The target is the RsbT co-antagonist protein RsbRD N-terminal domain-containing protein, from bacteria.

Target sequence: MANKKTAVVNRWFQLLAEEYPPETARFLLREKDQFANPVGHTIQEAVTGLFDILLEGGEAGSASRYLDSLLRIQAVQDFPPSRAIGGILHIKKIIGEELAGEIRAAGIHPEEIRLFASRVDRLALAAFDIYMACREKLYEIRVQEVKNRIARLLQKANLLEKV

Starting minibinder sequence: MSPEQRRLKREFERAQRRHAEALLDRVFPGGMSDATQRRFERRLAEIADDNAGSLRAEDVEALALFNATMLLIEIIDAV

Structure prediction before any mutation:
């Protein structure tokens, strides 16, 4: 399991990068420098940290830093919720594709596979809550700025009437 | 700075502003405060300067999008 971590994490990163247009996805896959590609660095750090938490059986709450950093990017870029949360669920497919031989060779009991899948499901539920909080913050700002524009227009109208 | 680097910097500045304004329209439909607008303009210029020496033509759109994304997150956090 752990000796395949790099392959799983790179595959997860690749699936997330493929949510972007081809030229952008190629840049994400090529440029790893934190300063040249802060979005790519954030995605890489998040999938690496989330996979470690899933392997160690950590609580979904310990994942909140990684989920927040990833999902804030997607919320600002206006991803639909299904695409944002679907990104978390990719790991189930990746495990089946990348680690099937290792799972069979190690004799891993089906119950352990179900427990891992359950941890991914709980992670996706935590991701949904965090994503909704990110979207709610954006909506609150949007409402406040509409209110501010209305207030400015009313103030201008009052000044014109007094002239 | 070479003529090619100046051309790429201008392309990056234009693309970054386009992406940022598209994102901003969804978050600040009524516009930003004067202070927030000044921060935005300063940061756009700083980011273009920081990237100018390493720009490649094939990377301009992706860099512009991602730097605009991170700038908008920065603006949102400051509000």

All structures and binding outcomes described here are computed predictions, not measurements.

## Round 1: F28N and L63F

The starting design is the first reference, and it receives two changes. F28N replaces a binder loop residue that rests against target Ile141 and Glu145, and L63F replaces a leucine in binder helix 3 that touches target Phe27.

The pair is predicted to be harmful and is not kept. Binder Asn28 still meets Glu145 but loses Ile141, while Phe63 touches target Phe27 and Ala36. Binder Leu65 and Phe66 also lose contact with target Tyr20. Either the lost hydrophobic contact at 28 or the added bulk at 63 could be responsible.

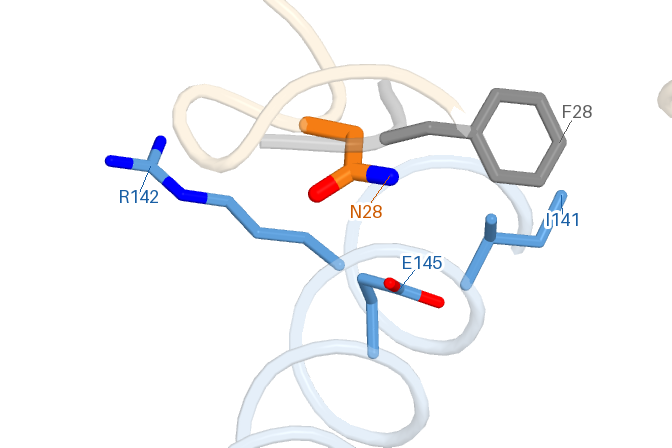
F28N, with the old side chain in gray, the new one in orange, and target Ile141, Arg142 and Glu145 in blue. Here and below, any dashes link polar atoms that lie close in one sampled model; the text goes by what most predictions agree on, which may be fewer bonds.

## Round 2: T69V

Binder Thr69, in helix 3, lies against target Gln77 and forms a hydrogen bond to it. T69V exchanges its hydroxyl for a methyl group.

The variant is a poorer predicted binder, so the reference stands. Val69 touches target Val39, Ile73 and Gln77, but the hydrogen bond is gone. Because threonine and valine are so alike in shape, the polar interaction is probably worth more here than the added nonpolar contact.

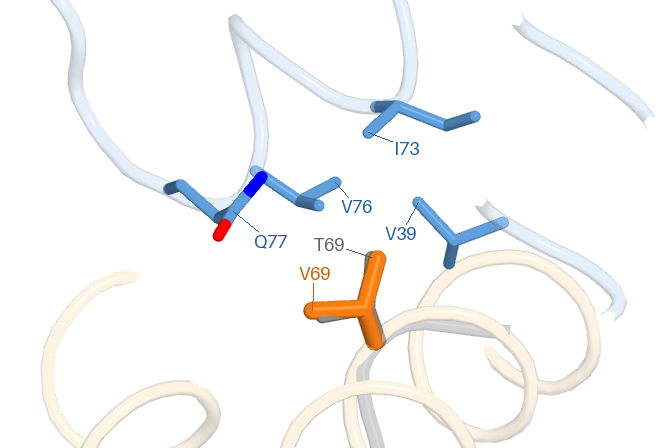
T69V beside target Val39, Ile73, Val76 and Gln77.

## Round 3: L65R and T69K

L65R and T69K put two long, positively charged side chains on binder helix 3. In the reference, Leu65 contacts target Tyr20, and Thr69 hydrogen-bonds to target Gln77.

Together they are predicted to be very harmful, and both are dropped. The binder can no longer be placed reliably on the target, so there are no new contacts to examine. Lysine may fit badly where the compact threonine sat, but its effect cannot be separated from that of the arginine.

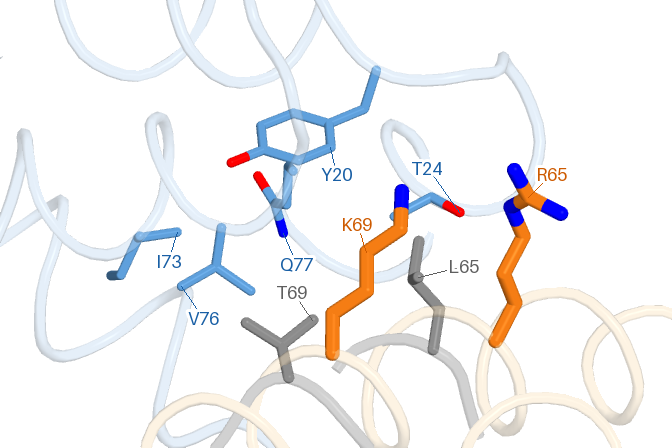
L65R and T69K with target Tyr20, Thr24, Ile73, Val76 and Gln77.

## Round 4: R26K

Arg26, in binder helix 1, lies against target Asp78 and forms a salt bridge with it. R26K substitutes another basic side chain.

The change is predicted to be harmless but brings no clear gain, and the reference keeps arginine. Lys26 preserves the salt bridge, and its backbone hydrogen-bonds to target Arg142. Either positive group appears able to partner Asp78.

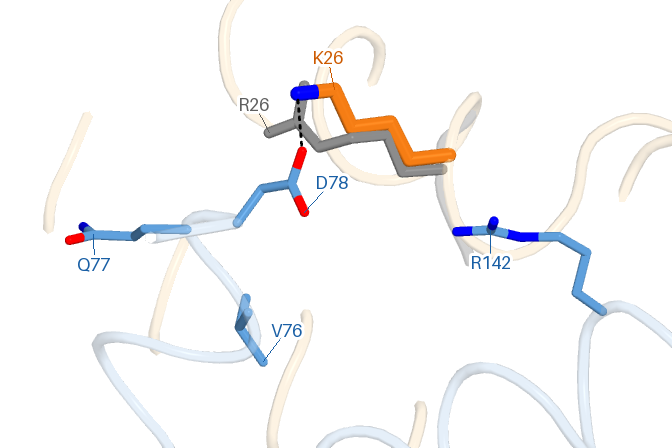
R26K near target Val76, Gln77, Asp78 and Arg142.

## Round 5: L72A

L72A shortens a leucine in binder helix 3 that sits against target Val76.

This variant is a better predicted binder and becomes the reference. Ala72 only grazes Val76. Binder Thr69 gains contact with target Ile73, while binder Phe28 and Ile76 lose contact with target Glu145 and Ile141, respectively. One plausible reading is that the smaller residue lets this part of the helix settle more comfortably, helped by alanine's strong preference for helices.

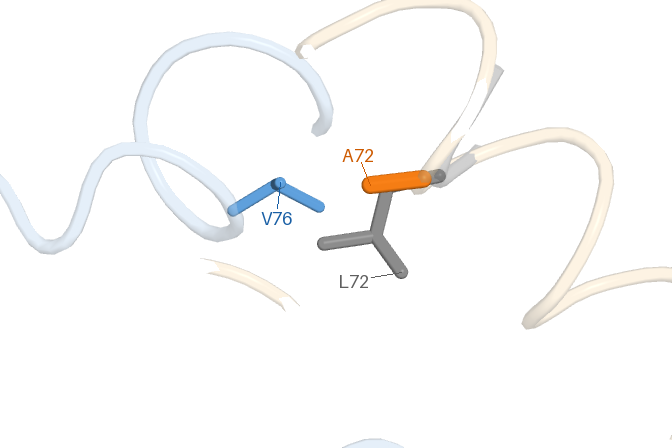
L72A opposite target Val76.

## Round 6: D77I

Near the end of helix 3, binder Asp77 forms a salt bridge with target Arg72. D77I replaces the acid with a branched hydrocarbon.

The result is a much poorer predicted binder, and aspartate stays. Ile77 touches Arg72 but cannot balance its charge, and the salt bridge between binder Arg26 and target Asp78 also disappears. The loss of these charge pairs probably explains the large penalty.

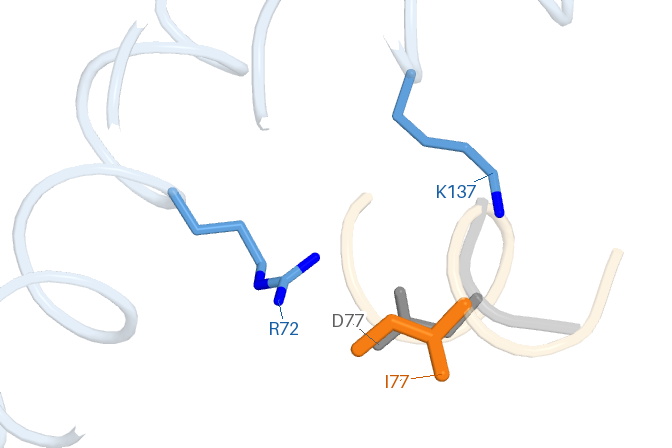
D77I with target Arg72 and Lys137.

## Round 7: A62G and A72D

Two alanines in binder helix 3 change together. A62G removes a methyl group that contacts target Thr24 and Phe27, and A72D puts an acid where the binder just brushes target Val76.

The combination is predicted to be harmful, so both alanines remain. Gly62 hardly reaches its former partners, Asp72 presses against Val76, and binder Arg26 no longer packs against target Asp78. Losing a snug methyl contact and placing a charge against a nonpolar side chain are both plausible costs, in unknown proportions.

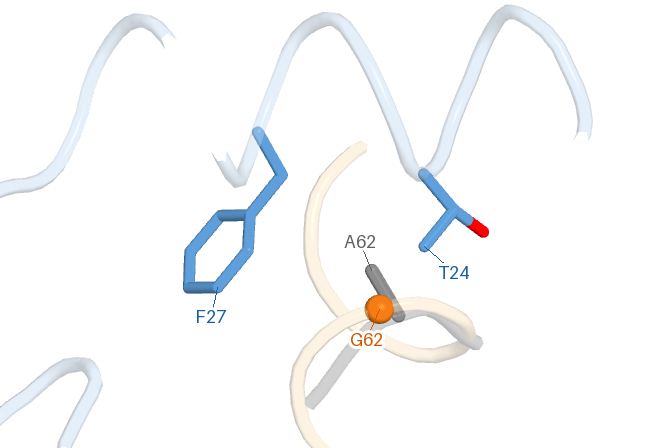
A62G beside target Thr24 and Phe27.

## Round 8: D50R

D50R reverses the charge of binder Asp50, a helix 2 residue with no consistent target contact.

The reversal is predicted to be harmless, leaving the design about level with the reference, and it is not adopted. Arg50 also finds no regular partner, although binder Phe28 regains contact with target Glu145. The charge probably matters little because this side chain lies outside the interface.

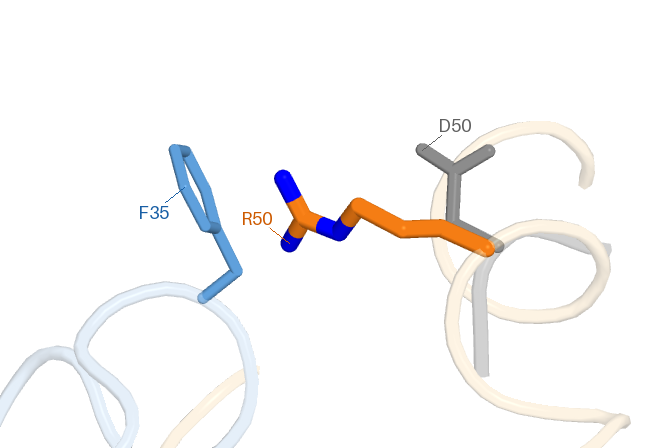
D50R shown with target Phe35.

## Round 9: F28R

In the current reference, binder Phe28 reaches from its loop to target Ile141. F28R trades the aromatic ring for a flexible, positive side chain.

The variant is a poorer predicted binder and is set aside. Arg28 forms a salt bridge with target Glu145 but gives up Ile141, as asparagine does in round 1. Hydrophobic cover for Ile141 seems more valuable than this charge pair, which must compete with water.

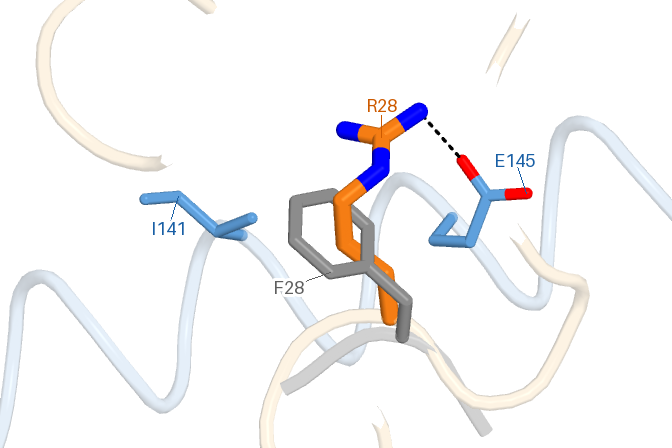
F28R near target Ile141 and Glu145.

## Round 10: D59L and A62T

D59L and A62T alter the early part of binder helix 3. Asp59 touches target Phe27 and forms a salt bridge with target Arg30, while Ala62 fits against target Thr24 and Phe27.

These changes are predicted to be strongly harmful, and the reference is unchanged. No dependable bound arrangement emerges. Leucine cannot form the salt bridge, and threonine may crowd the space that alanine fills, but neither explanation can be checked against contacts.

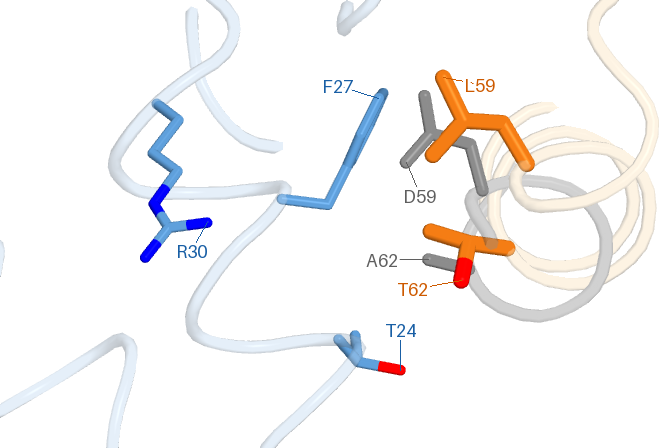
D59L and A62T with target Thr24, Phe27 and Arg30.

## Round 11: F66G

Phe66, in the middle of binder helix 3, contacts target Tyr20, Thr24, Phe27, Leu28 and Val39. F66G removes its entire side chain.

The change is predicted to be helpful and joins L72A in the reference. Gly66 only skims target Pro38 and Val39. Binder Phe28 regains target Glu145, and binder Met70 loses target Val39. These contacts do not explain the gain, particularly as glycine usually destabilizes a helix. The ring may have been too bulky to let the surrounding residues seat well.

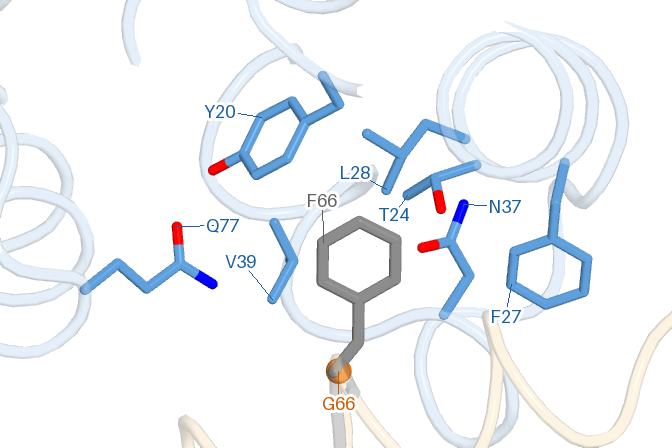
F66G among target Tyr20, Thr24, Phe27, Leu28, Asn37, Val39 and Gln77.

## Round 12: I73V

Binder Ile73, in helix 3, now lies against Arg72, Ile73 and Val76 of a target helix. I73V shortens it by one carbon.

The shortened variant is a poorer predicted binder, so isoleucine is retained. Val73 still meets target Arg72 and Val76 but no longer reaches target Ile73. Binder Asp77 also loses a salt bridge to target Lys137 that is present in the reference. Despite new contacts elsewhere, the full length of isoleucine seems to fill this site better.

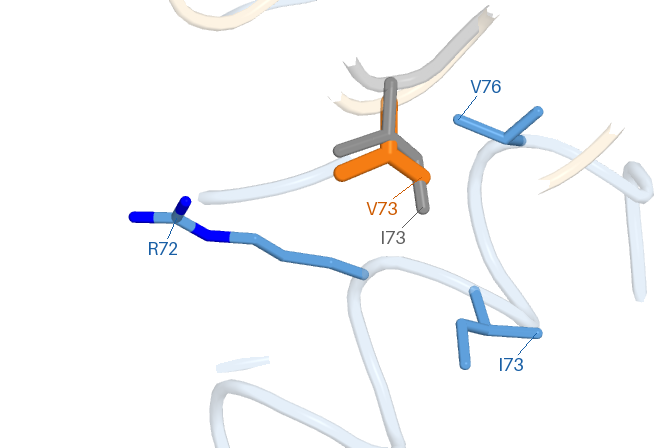
I73V against target Arg72, Ile73 and Val76.

## Round 13: D59T

D59T puts a neutral polar residue in place of binder Asp59, the helix 3 acid that touches target Phe27 and pairs with target Arg30.

This change is predicted to be harmful and is not carried forward. Thr59 keeps the Phe27 contact but lacks the salt bridge, and binder Ala62 loses target Thr24. The negative charge probably contributes, which is also consistent with round 10.

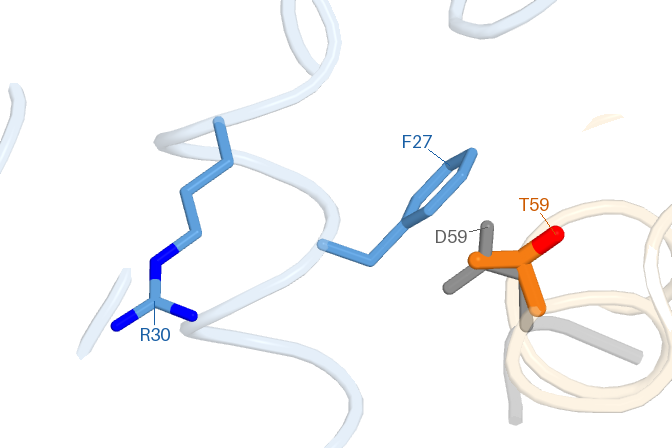
D59T beside target Phe27 and Arg30.

## Round 14: R26Y and D77Q

R26Y and D77Q each remove a binder charge. Arg26, in helix 1, pairs with target Asp78 and hydrogen-bonds to the backbone of target Val76. Asp77, in helix 3, forms salt bridges with target Arg72 and Lys137.

The double variant is a far poorer predicted binder, and neither change is kept. Its position on the target is too uncertain to assign contacts. Lost charge pairing is a likely cause, in line with round 6, though the share due to each change is unknown.

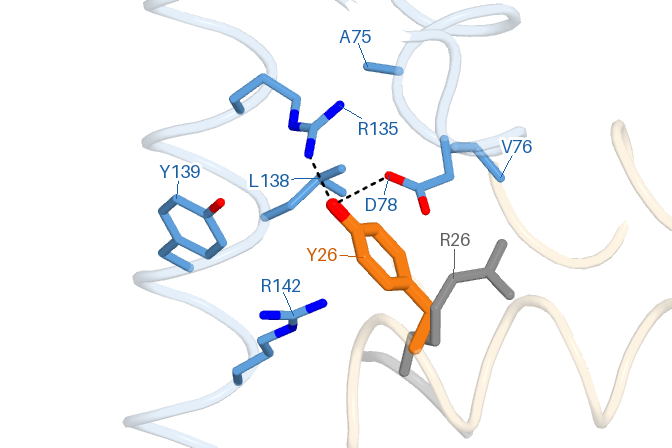
R26Y with target residues including Val76, Asp78, Leu138 and Arg142.

## Round 15: L63S and L65Y

L63S and L65Y replace two leucines in binder helix 3. Leu63 contacts target Phe27, whereas Leu65 now makes only glancing contact with target Thr24 and Gln77.

The pair is predicted to be helpful, and both changes enter the reference. Ser63 keeps the Phe27 contact and hydrogen-bonds to the backbone of target Ala36, while Tyr65 rests on target Gln77. Binder Asn51, in helix 2, gains hydrogen bonds to the backbone of target Phe35 and Ala36. These bonds to a target loop may outweigh a new, unfavorable approach of binder Asp59 to target Glu31, but this round alone cannot credit either change.

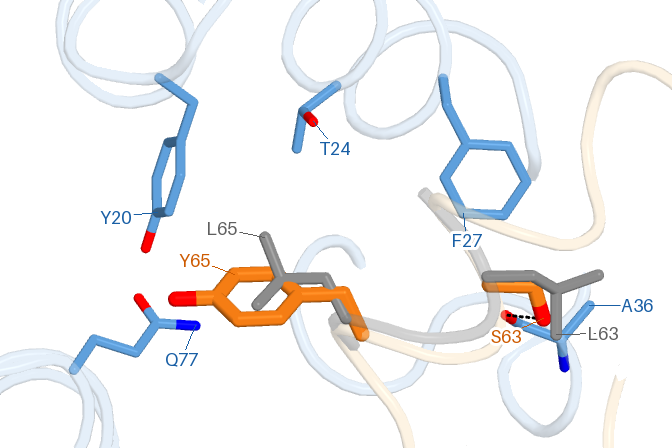
L63S and L65Y with target Tyr20, Thr24, Phe27, Ala36 and Gln77.

## Round 16: Y65S

Y65S replaces binder Tyr65, the helix 3 residue resting on target Gln77, with a much smaller polar one.

The change is predicted to be harmless, with no clear advantage, so tyrosine stays. Ser65 makes no lasting contact with the target. The ring therefore seems dispensable, which points to Ser63 as the likelier source of the previous gain, although removing Leu65 could also have contributed.

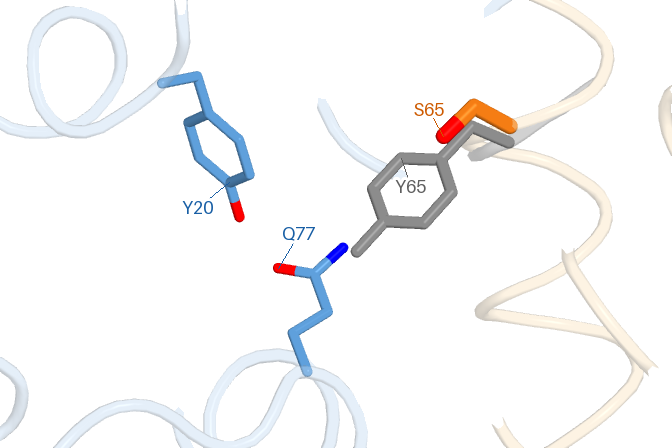
Y65S near target Tyr20 and Gln77.

## The best design

The best design is the reference from round 15, carrying L63S, L65Y, F66G and L72A. It is a far better predicted binder than the starting design, and its interface is modelled with confidence.

Final sequence: MSPEQRRLKREFERAQRRHAEALLDRVFPGGMSDATQRRFERRLAEIADDNAGSLRAEDVEASAYGNATMLAIEIIDAV

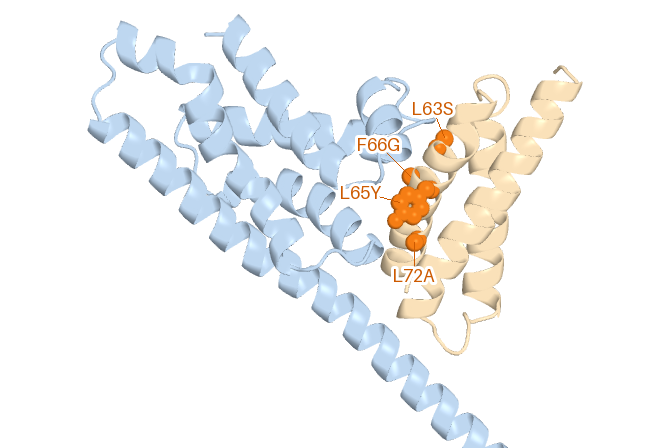
The whole final complex, with the target in pale blue, the binder in pale orange and the side chains that differ from the start as orange spheres.

## What this target wants from a binder

The predictions favor an interface built on binder helix 3, supported by helix 1 and the following loop. Its hydrophobic anchors appear to be isoleucine at 73, long enough to reach target Ile73, and phenylalanine at 28, covering target Ile141. Among charged residues, the predictions favor aspartate at 77 for target Arg72 and Lys137, and accept arginine or lysine at 26 beside target Asp78. Aspartate is also preferred at 59, although its salt bridge to target Arg30 is not evident in the final model.

Along the middle of helix 3, the predictions favor small side chains: alanine at 72, glycine at 66, and threonine at 69 to hydrogen-bond with target Gln77. Alanine at 62 and serine at 63, which bonds to the target loop backbone, are supported only by paired changes. Position 65 accepts tyrosine or serine, and position 50 accepts either charge.

The predictions argue against neutralizing the binder's acids at 59 and 77, shortening its Ile73, making position 28 polar or removing the hydroxyl at 69. They also disfavor the bulky starting residues at 66 and 72, even though those touch more of the target than their replacements do.